Student: The target is a RelE/ParE family toxin from a type II toxin-antitoxin system of Bacteroidota. Its site is a mostly helical, lysine-rich surface, and the binder is an antibody Fv.

Target: MKPKFEVVFLKQAIDFMASLDSKTKKKVYYNIDKAKLENDPKLFKKLSGEIWEFRTKYNGLQYRLLAFWDKTDKSETLVLSTHGIVKKTDKIPKADIEKATKIRAEYFDQKD

Starting binder: VH: QITLKESGPTLVKPTQTLTLTCTFSGFSLSEPGVEVSWIRQPPGKALEWLASIYGLFMKFYNPSLKSRLTVTKDTSKNQVVLTMTNMDPVDTATYYCARTEDDYFAYWGQGTLVTVSS VL: DIQMTQSPSSLSTSVGDRVTITCRASQDIRNNLAWYQQKPGKAPKLLIYDATNLQSGVASRFSGSGSGTDFTFTISSLQPEDVATYFCQQGYSYPWTFGQGTKLEIK

This is the structural model for those sequences.
């Protein structure tokens, strides 16, 4: 039982997860765990450009964690979550994609 | 029928690392969404949640003890292992493992008393 | 951390009496509260979950009510086997926390 990638939560993603009640947090983590083991676009899907999203539907709401890949390390493949949002619809605001893109750029700029 | 049982040392010296094993039957840790928790109770005091392992990879730790705790699982043996570093006499307690359902502890082991003293 | 405060700390009543124990959370925990019974030398036993739901196999004389921050646990008619310590636990957010307990004795 070996995952396809490891997940790192960046600052704003940590804060988002901390804001969730226990039941919601567990559902989000459960779906992230499944996404590490199987290719399921209902769980983890490319959104735009280099930005991907983890997806959870729970109690009529959609919880989205925007993320990006870091495949530069030969010893492990990482997916880094930039931040989370809660929505009632499928549409991701353009501002959130831009925010995730900026966080990704800052990450790689600081990483050597 | 769900059962859990704690095993490990009953006497530990200060600064040593405690390792406790929870062995269970009647359910599988290989299933997503299964949660096992560690809880302790100092003699005559309230229960304190220590750590949980949820689903395949997720671990939750009490923030007050996070630097000292590690929880792991071995699905082939139906075991969850708690490691607690730098033990101190104030850590003397009965340690329980439990199966957690909907954020509540529905099934408990019998508990094991761990005494920390010189 | 969410603190759980129980009242009273101990209680001595007679067989057949109605017992009421309260638990207050330091913040809104909705209905995410459990009640446990613990007898000396034994592991806790879950009696009530989600504030009001009776766990399977638990006697109907036990009940729970409340939401938000104020919760009540009731034994409708005390039986000799109900001598124990009772405590609440919030399941709303980590770290999950427990009340200090209410020791119940029979006169």
């Amino acid at each position: 039982m070996k995952p396809k990638f490891e997940v790192v939560f960046l600052k704003q993603a940590i804060d988002f997860m901390a804001s969730l009640d226990s039941k919601t947090k567990k559902k989000v983590y459960y779906n992230i765990d499944k996404a590490k083991l199987e290719n399921d676009p209902k769980l983890f899907k490319k959104l735009s450009g280099e930005i991907w999203e983890f997806r959870t539907k729970y109690n009529g709401l959609q919880y989205r964690l925007l993320a990006f890949w870091d495949k530069t390390d030969k010893s492990e493949t990482l997916v880094l979550s930039t931040h989370g949002i809660v929505k009632k619809t499928d549409k991701i605001p353009k501002a959130d994609i831009e925010k995730a893109t900026k966080i990704r750029a800052e990450y790689f700029d600081q990483k050597d | 029928q769900i059962t859990l049982k704690e095993s490990g040392p009953t006497l530990v010296k200060p600064t040593q690392t405690l390792t406790l094993t929870c062995t269970f039957s009647g359910f599988s840790l290989s299933e997503p969404g299964v949660e096992v928790s560690w809880i302790r109770q100092p003699p005559g005091k309230a229960l304190e949640w220590l750590a949980s392992i949820y689903g395949l990879f997720m671990k939750f730790y009490n923030p007050s003890l996070k630097s000292r705790l590690t929880v792991t699982k071995d699905t082939s043996k139906n075991q969850v292992v708690l490691t607690m570093t730098n033990m101190d006499p104030v850590d003397t307690a009965t340690y329980y493992c439990a199966r957690t359902e909907d954020d509540y502890f529905a099934y408990w082991g019998q508990g094991t008393l761990v005494t920390v003293s010189s | 951390d969410i603190q759980m405060t129980q009242s009273p700390s101990s209680l001595s009543t007679s067989v057949g009496d109605r017992v009421t124990i309260t638990c207050r959370a330091s913040q809104d925990i909705r209905n995410n509260l459990a009640w446990y019974q613990q007898k000396p030398g034994k592991a806790p036993k879950l009696l009530i979950y989600d504030a009001t739901n009776l766990q399977s196999g638990v006697a109907s004389r036990f009940s729970g009510s409340g939401s938000g921050t104020d919760f009540t646990f009731t034994i409708s008619s005390l039986q000799p086997e109900d001598v124990a310590t009772y405590f609440c636990q919030q399941g709303y957010s980590y770290p999950w926390t427990f009340g200090q307990g209410t020791k119940l004795e029979i006169k």

Tutor: The structures and binding changes we discuss are all predictions, not measurements. Numbering is sequential along each chain, not by an antibody scheme. Binder residues are marked heavy or light, and the rest are the target's. The best design so far is the template.

Student: Heavy Tyr54 in CDR-H2 rests against Lys26. Would the Y54L variant outcompete the template?

Tutor: No, plausibly it would lose. It has no reliable pose, so I can only infer that leucine is a poor substitute for the flat ring against the lysine.

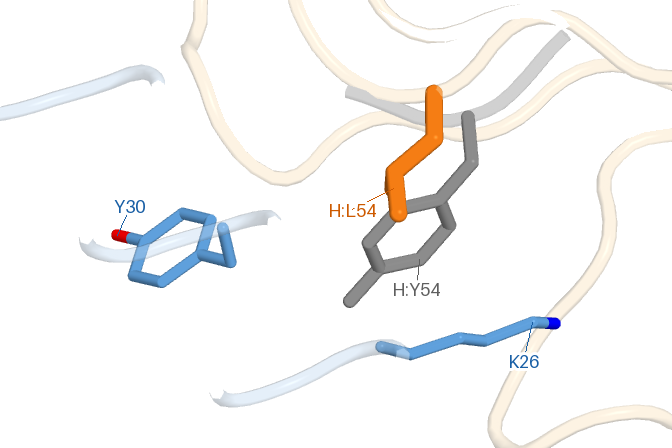
Heavy Y54L is shown near Lys26 and Tyr30, with the old side chain gray, the new one orange and target residues blue. These views use one predicted model apiece and draw its polar contacts as dashes; some don't hold up in repeat predictions, and the text doesn't count them.

Student: Heavy Phe57 in CDR-H2 touches Pro3, Asp33 and Lys36. How would you describe the impact of F57D on binding?

Tutor: Strongly positive, most likely, and this becomes the template. The aspartate makes no lasting contact, but heavy Leu56 gains Lys36 and heavy Met58 gains Phe9. Removing the bulky ring may let the loop settle better.

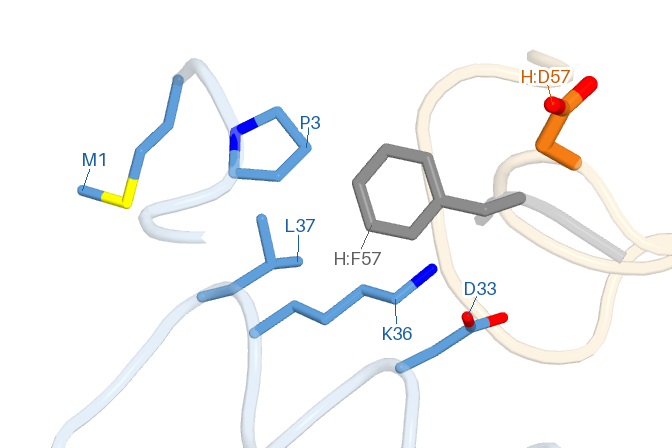
Heavy F57D is shown with Pro3, Asp33 and Lys36.

Student: In CDR-L3, light Ser93 grazes Ser22 and light Tyr94 lies against Lys25. Does the variant with S93F and Y94P bind less well than the template?

Tutor: Yes, far less well, by prediction. No dependable pose emerges. Proline removes the tyrosine ring and could distort the loop, but either replacement might be responsible.

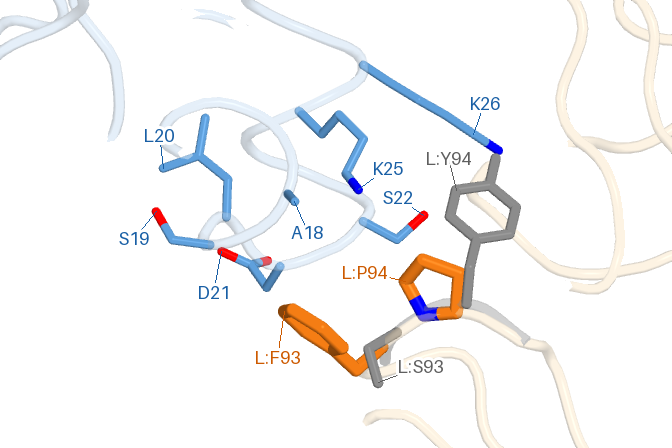
Light S93F and Y94P are overlaid on the template's pose near Ser22 and Lys25.

Student: Heavy Gly55 in CDR-H2 just reaches Asp33, and light Asn32 in CDR-L1 brushes Lys23. Weaker or stronger: the binder with heavy G55M and light N32R?

Tutor: Much weaker, as modelled. The methionine meets Tyr30, while the arginine puts positive charge beside Lys23. Heavy Pro32 loses Asp33 and Leu37, and heavy Tyr54 loses a hydrogen bond to the Lys26 backbone. Crowding and repulsion may both contribute.

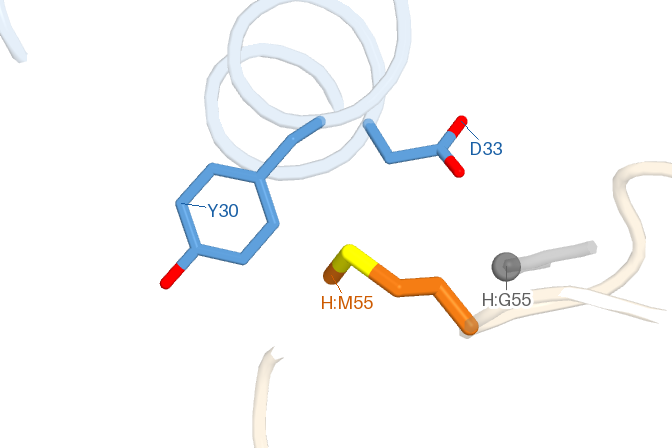
Heavy G55M is shown with Tyr30 and Asp33.

Student: Heavy Gly33 in CDR-H1 skims Tyr30. Light Tyr92 in CDR-L3 leans on Asp21 and bonds backbone to backbone with Ser22. Is it true, as my colleague thinks, that heavy G33A with light Y92T binds more poorly?

Tutor: Yes, the predicted loss is large. The alanine still only skims Tyr30, and the threonine keeps the backbone bond but loses Asp21. The light chain gains other contacts at Asp21 and Ser22, while some heavy contacts with Leu37, Lys36 and Phe9 disappear. Either replacement could have unsettled the fit.

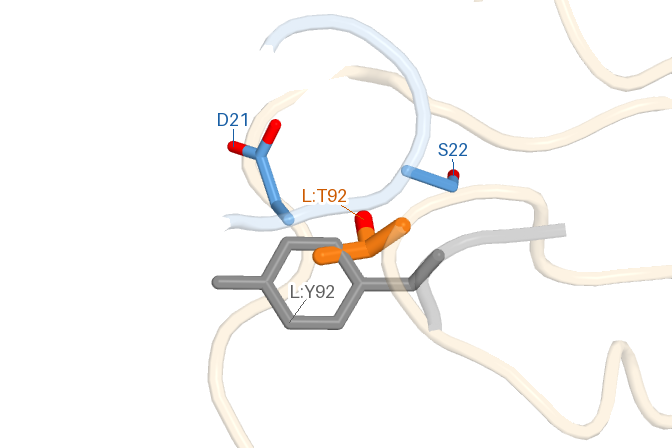
Light Y92T is shown with Asp21 and Ser22.

Student: Heavy Pro32 in CDR-H1 nestles among Tyr30, Asp33, Lys34 and Leu37, and heavy Gly55 grazes Asp33. Would the variant with P32S and G55T outcompete the template?

Tutor: No, plausibly it would lose by a wide margin. Its pose is too uncertain to explain why. Serine offers less nonpolar surface, and threonine may not fit where glycine does.

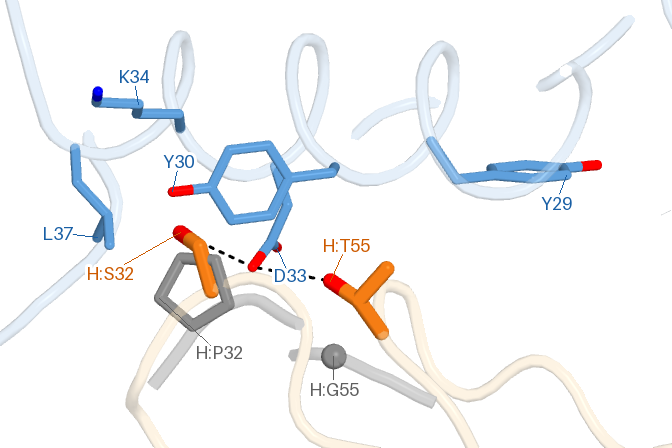
Heavy P32S and G55T are shown with Tyr30, Asp33, Lys34 and Leu37.

Student: Heavy Tyr54 now contacts Lys26 and Tyr29 and hydrogen-bonds to the Lys26 backbone, while light Ser93 brushes Ser22. What is the impact of heavy Y54V with light S93T?

Tutor: Very negative, most likely, and no trustworthy pose results. Valine supplies neither ring nor hydroxyl, which makes it my suspect, although the threonine's effect is not isolated.

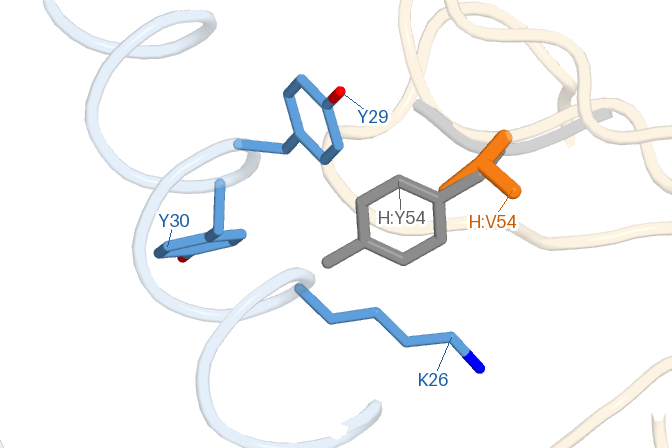
Heavy Y54V is overlaid on the template's pose near Lys26, Tyr29 and Tyr30.

Student: Heavy Asp103 in CDR-H3 forms salt bridges with Lys23 and Lys26 and a hydrogen bond with Ser22. Heavy Pro32 still sits in the patch around Tyr30 and Leu37. Does the variant with P32L and D103S bind less well?

Tutor: No, it is predicted to bind better, and both replacements enter the template. The leucine touches the same residues as the proline. The serine makes only glancing contact, but Lys23 gains a salt bridge from heavy Asp102 and a hydrogen bond from light Asn32. Leucine may fill its patch better while neighbors compensate for the lost aspartate, but the credit cannot be divided.

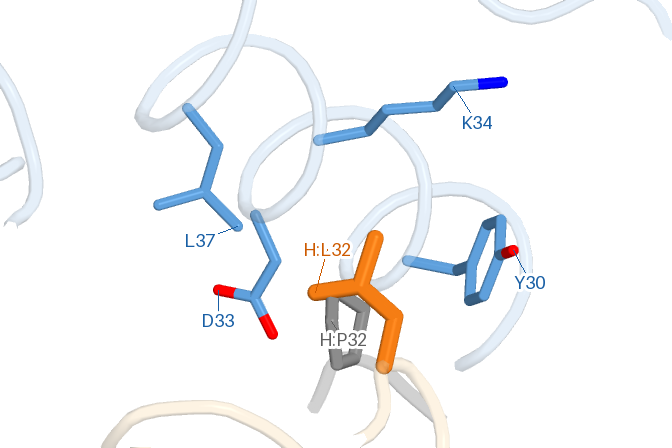
Heavy P32L is shown with Tyr30, Asp33, Lys34 and Leu37.

Student: Light Ser93 hardly touches Ser22. Weaker or stronger with S93K?

Tutor: Neither, by prediction, so the serine stays. The lysine lies against Asp21 without a salt bridge, which apparently adds little.

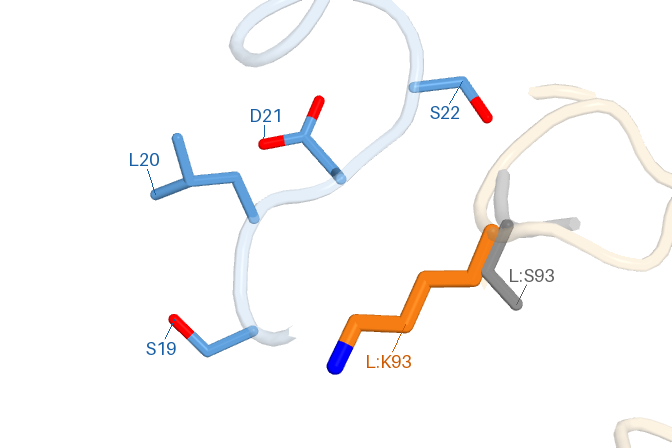
Light S93K is shown with Asp21 and Ser22.

Student: In this template, heavy Asp57 forms a salt bridge with Lys36 but sits near the acidic Glu6 and Asp33. My colleague thinks D57N binds more poorly. What is your opinion?

Tutor: Computed binding is comparable, and the aspartate stays. Asparagine holds no steady contact, so losing attraction and repulsion together may cancel out. That also suggests the earlier gain comes from removing phenylalanine more than from adding charge.

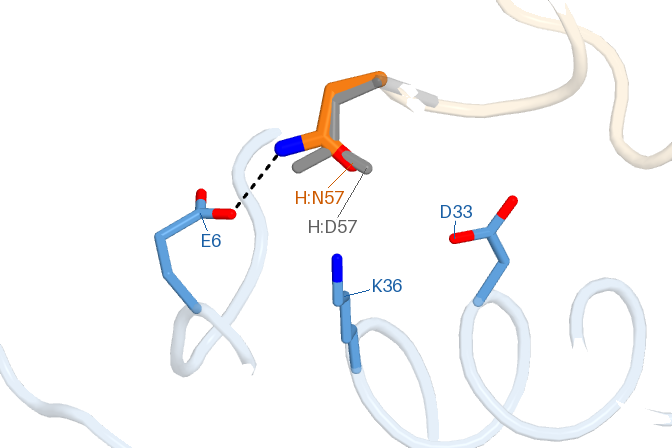
Heavy D57N is shown with Glu6, Asp33 and Lys36.

Student: Heavy Ser103 only skims Ser22, Lys23 and Lys26. Would the S103V variant outcompete the template?

Tutor: Yes, plausibly it would, and it becomes the template. Valine fits against Ser22 and Lys23. Light Arg30 gains a salt bridge with Asp21, and light Asn32 trades its hydrogen bond to Lys23 for packing. A compact nonpolar group probably suits the lysine's hydrocarbon stem.

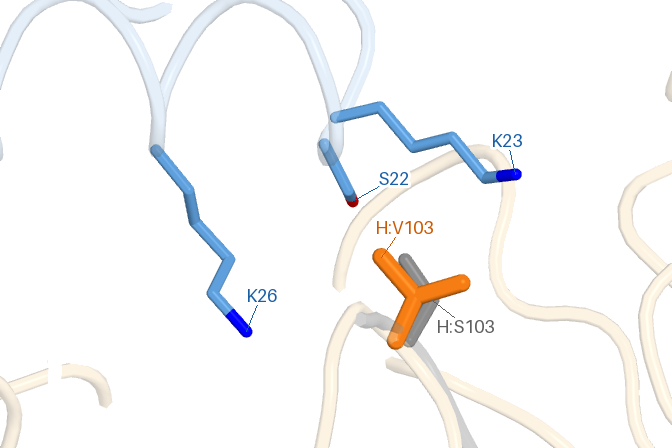
Heavy S103V is shown with Ser22, Lys23 and Lys26.

Student: Heavy Tyr54 holds Lys26 and Tyr29, and light Asn32 rests on Lys23. How would you describe the impact of heavy Y54D with light N32D?

Tutor: Strongly negative, most likely. Heavy Asp54 finds no stable contact and the pose shifts: heavy Leu32 loses Lys34, and heavy Leu56 loses Lys36 and its backbone bond to Asp33. Light Asp32 forms a salt bridge with Lys23 but lies near Asp21. I suspect the missing tyrosine.

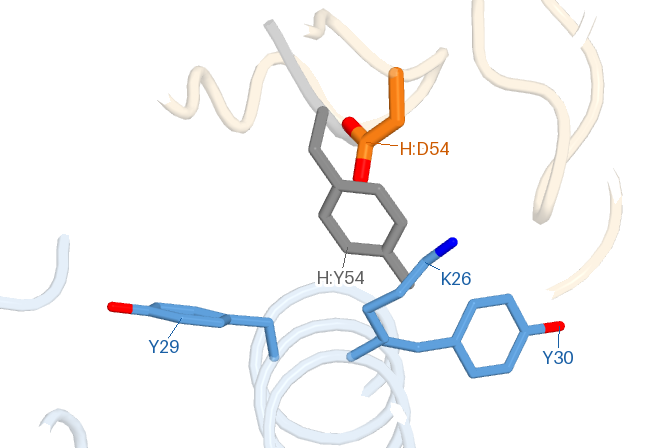
Heavy Y54D is shown with Lys26, Tyr29 and Tyr30.

Student: Take light N32D alone, replacing that asparagine against Lys23. Does this variant bind less well?

Tutor: No, about as well in the prediction, and the template is unchanged. The new salt bridge with Lys23 may be offset by repulsion from Asp21. This points to heavy Y54D as the cause of the pair's loss.

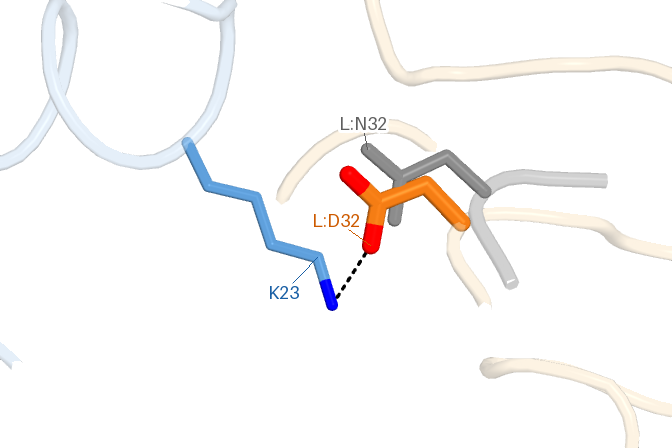
Light N32D is shown with Lys23.

Student: Light Asp50 in CDR-L2 has a salt bridge with Lys23, and light Tyr94 lies along Lys25. Weaker or stronger with D50Q and Y94T?

Tutor: Weaker, as modelled. Glutamine scarcely reaches Lys23, and threonine only brushes Ser22 and Lys25. A charge pair and a ring contact go together, and either could matter.

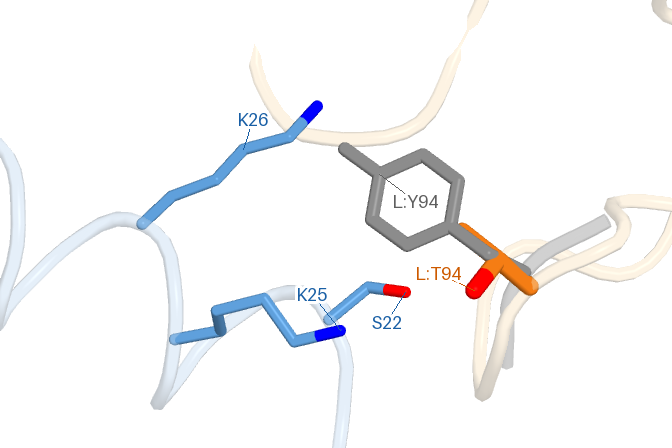
Light Y94T is shown with Ser22, Lys25 and Lys26.

Student: Heavy Val103 sits against Ser22 and Lys23. Is my colleague right that V103Y binds more poorly?

Tutor: Yes, the prediction agrees. Tyrosine keeps Lys23 but not Ser22. Light Trp96 gains Lys26, but the salt bridges of heavy Asp102 and light Arg30 disappear, as does light Asn32's packing. The ring is probably too bulky here.

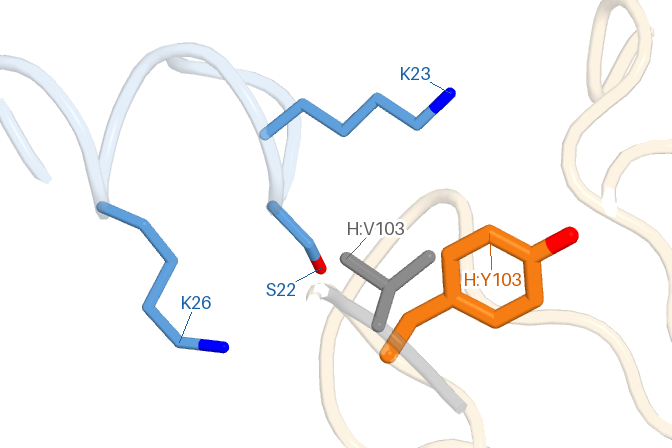
Heavy V103Y is shown with Ser22, Lys23 and Lys26.

Student: Which design is best overall?

Tutor: The one with heavy P32L, F57D and D103V relative to the start. It is predicted to bind far better, with a confidently modelled interface.

Its sequence is: VH: QITLKESGPTLVKPTQTLTLTCTFSGFSLSELGVEVSWIRQPPGKALEWLASIYGLDMKFYNPSLKSRLTVTKDTSKNQVVLTMTNMDPVDTATYYCARTEDVYFAYWGQGTLVTVSS VL: DIQMTQSPSSLSTSVGDRVTITCRASQDIRNNLAWYQQKPGKAPKLLIYDATNLQSGVASRFSGSGSGTDFTFTISSLQPEDVATYFCQQGYSYPWTFGQGTKLEIK

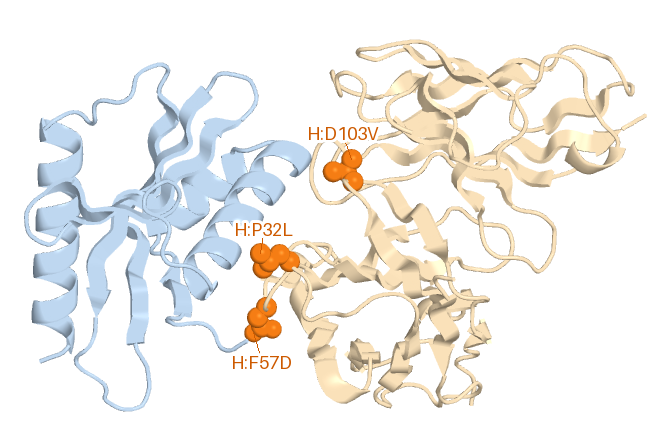
The final complex is shown with the target pale blue, the binder pale orange and side chains that differ from the start as orange spheres.

Student: What does this target want from a binder?

Tutor: The predictions favor aromatic and nonpolar side chains along its helical face. Heavy Tyr54 against Lys26 and Tyr29 is the clearest case, since every variant replacing it fares worse. Heavy Leu32 and Leu56 cover the patch around Asp33 and Leu37, heavy Met58 and Phe60 meet Tyr29, and light Tyr92 and Tyr94 cover Asp21 and Lys25. At heavy 103, compact valine does better than serine or tyrosine.

Salt bridges complete the modelled interface: heavy Glu35 with Lys26, heavy Asp102 and light Asp50 with Lys23, and light Arg30 with Asp21.

The predictions also favor a small polar residue over phenylalanine at heavy 57. More tentatively, because the evidence comes from paired replacements, they favor keeping heavy Gly33 and Gly55, light Asp50 and both CDR-L3 tyrosines, and avoiding positive charge at light 32 beside the target's Lys23.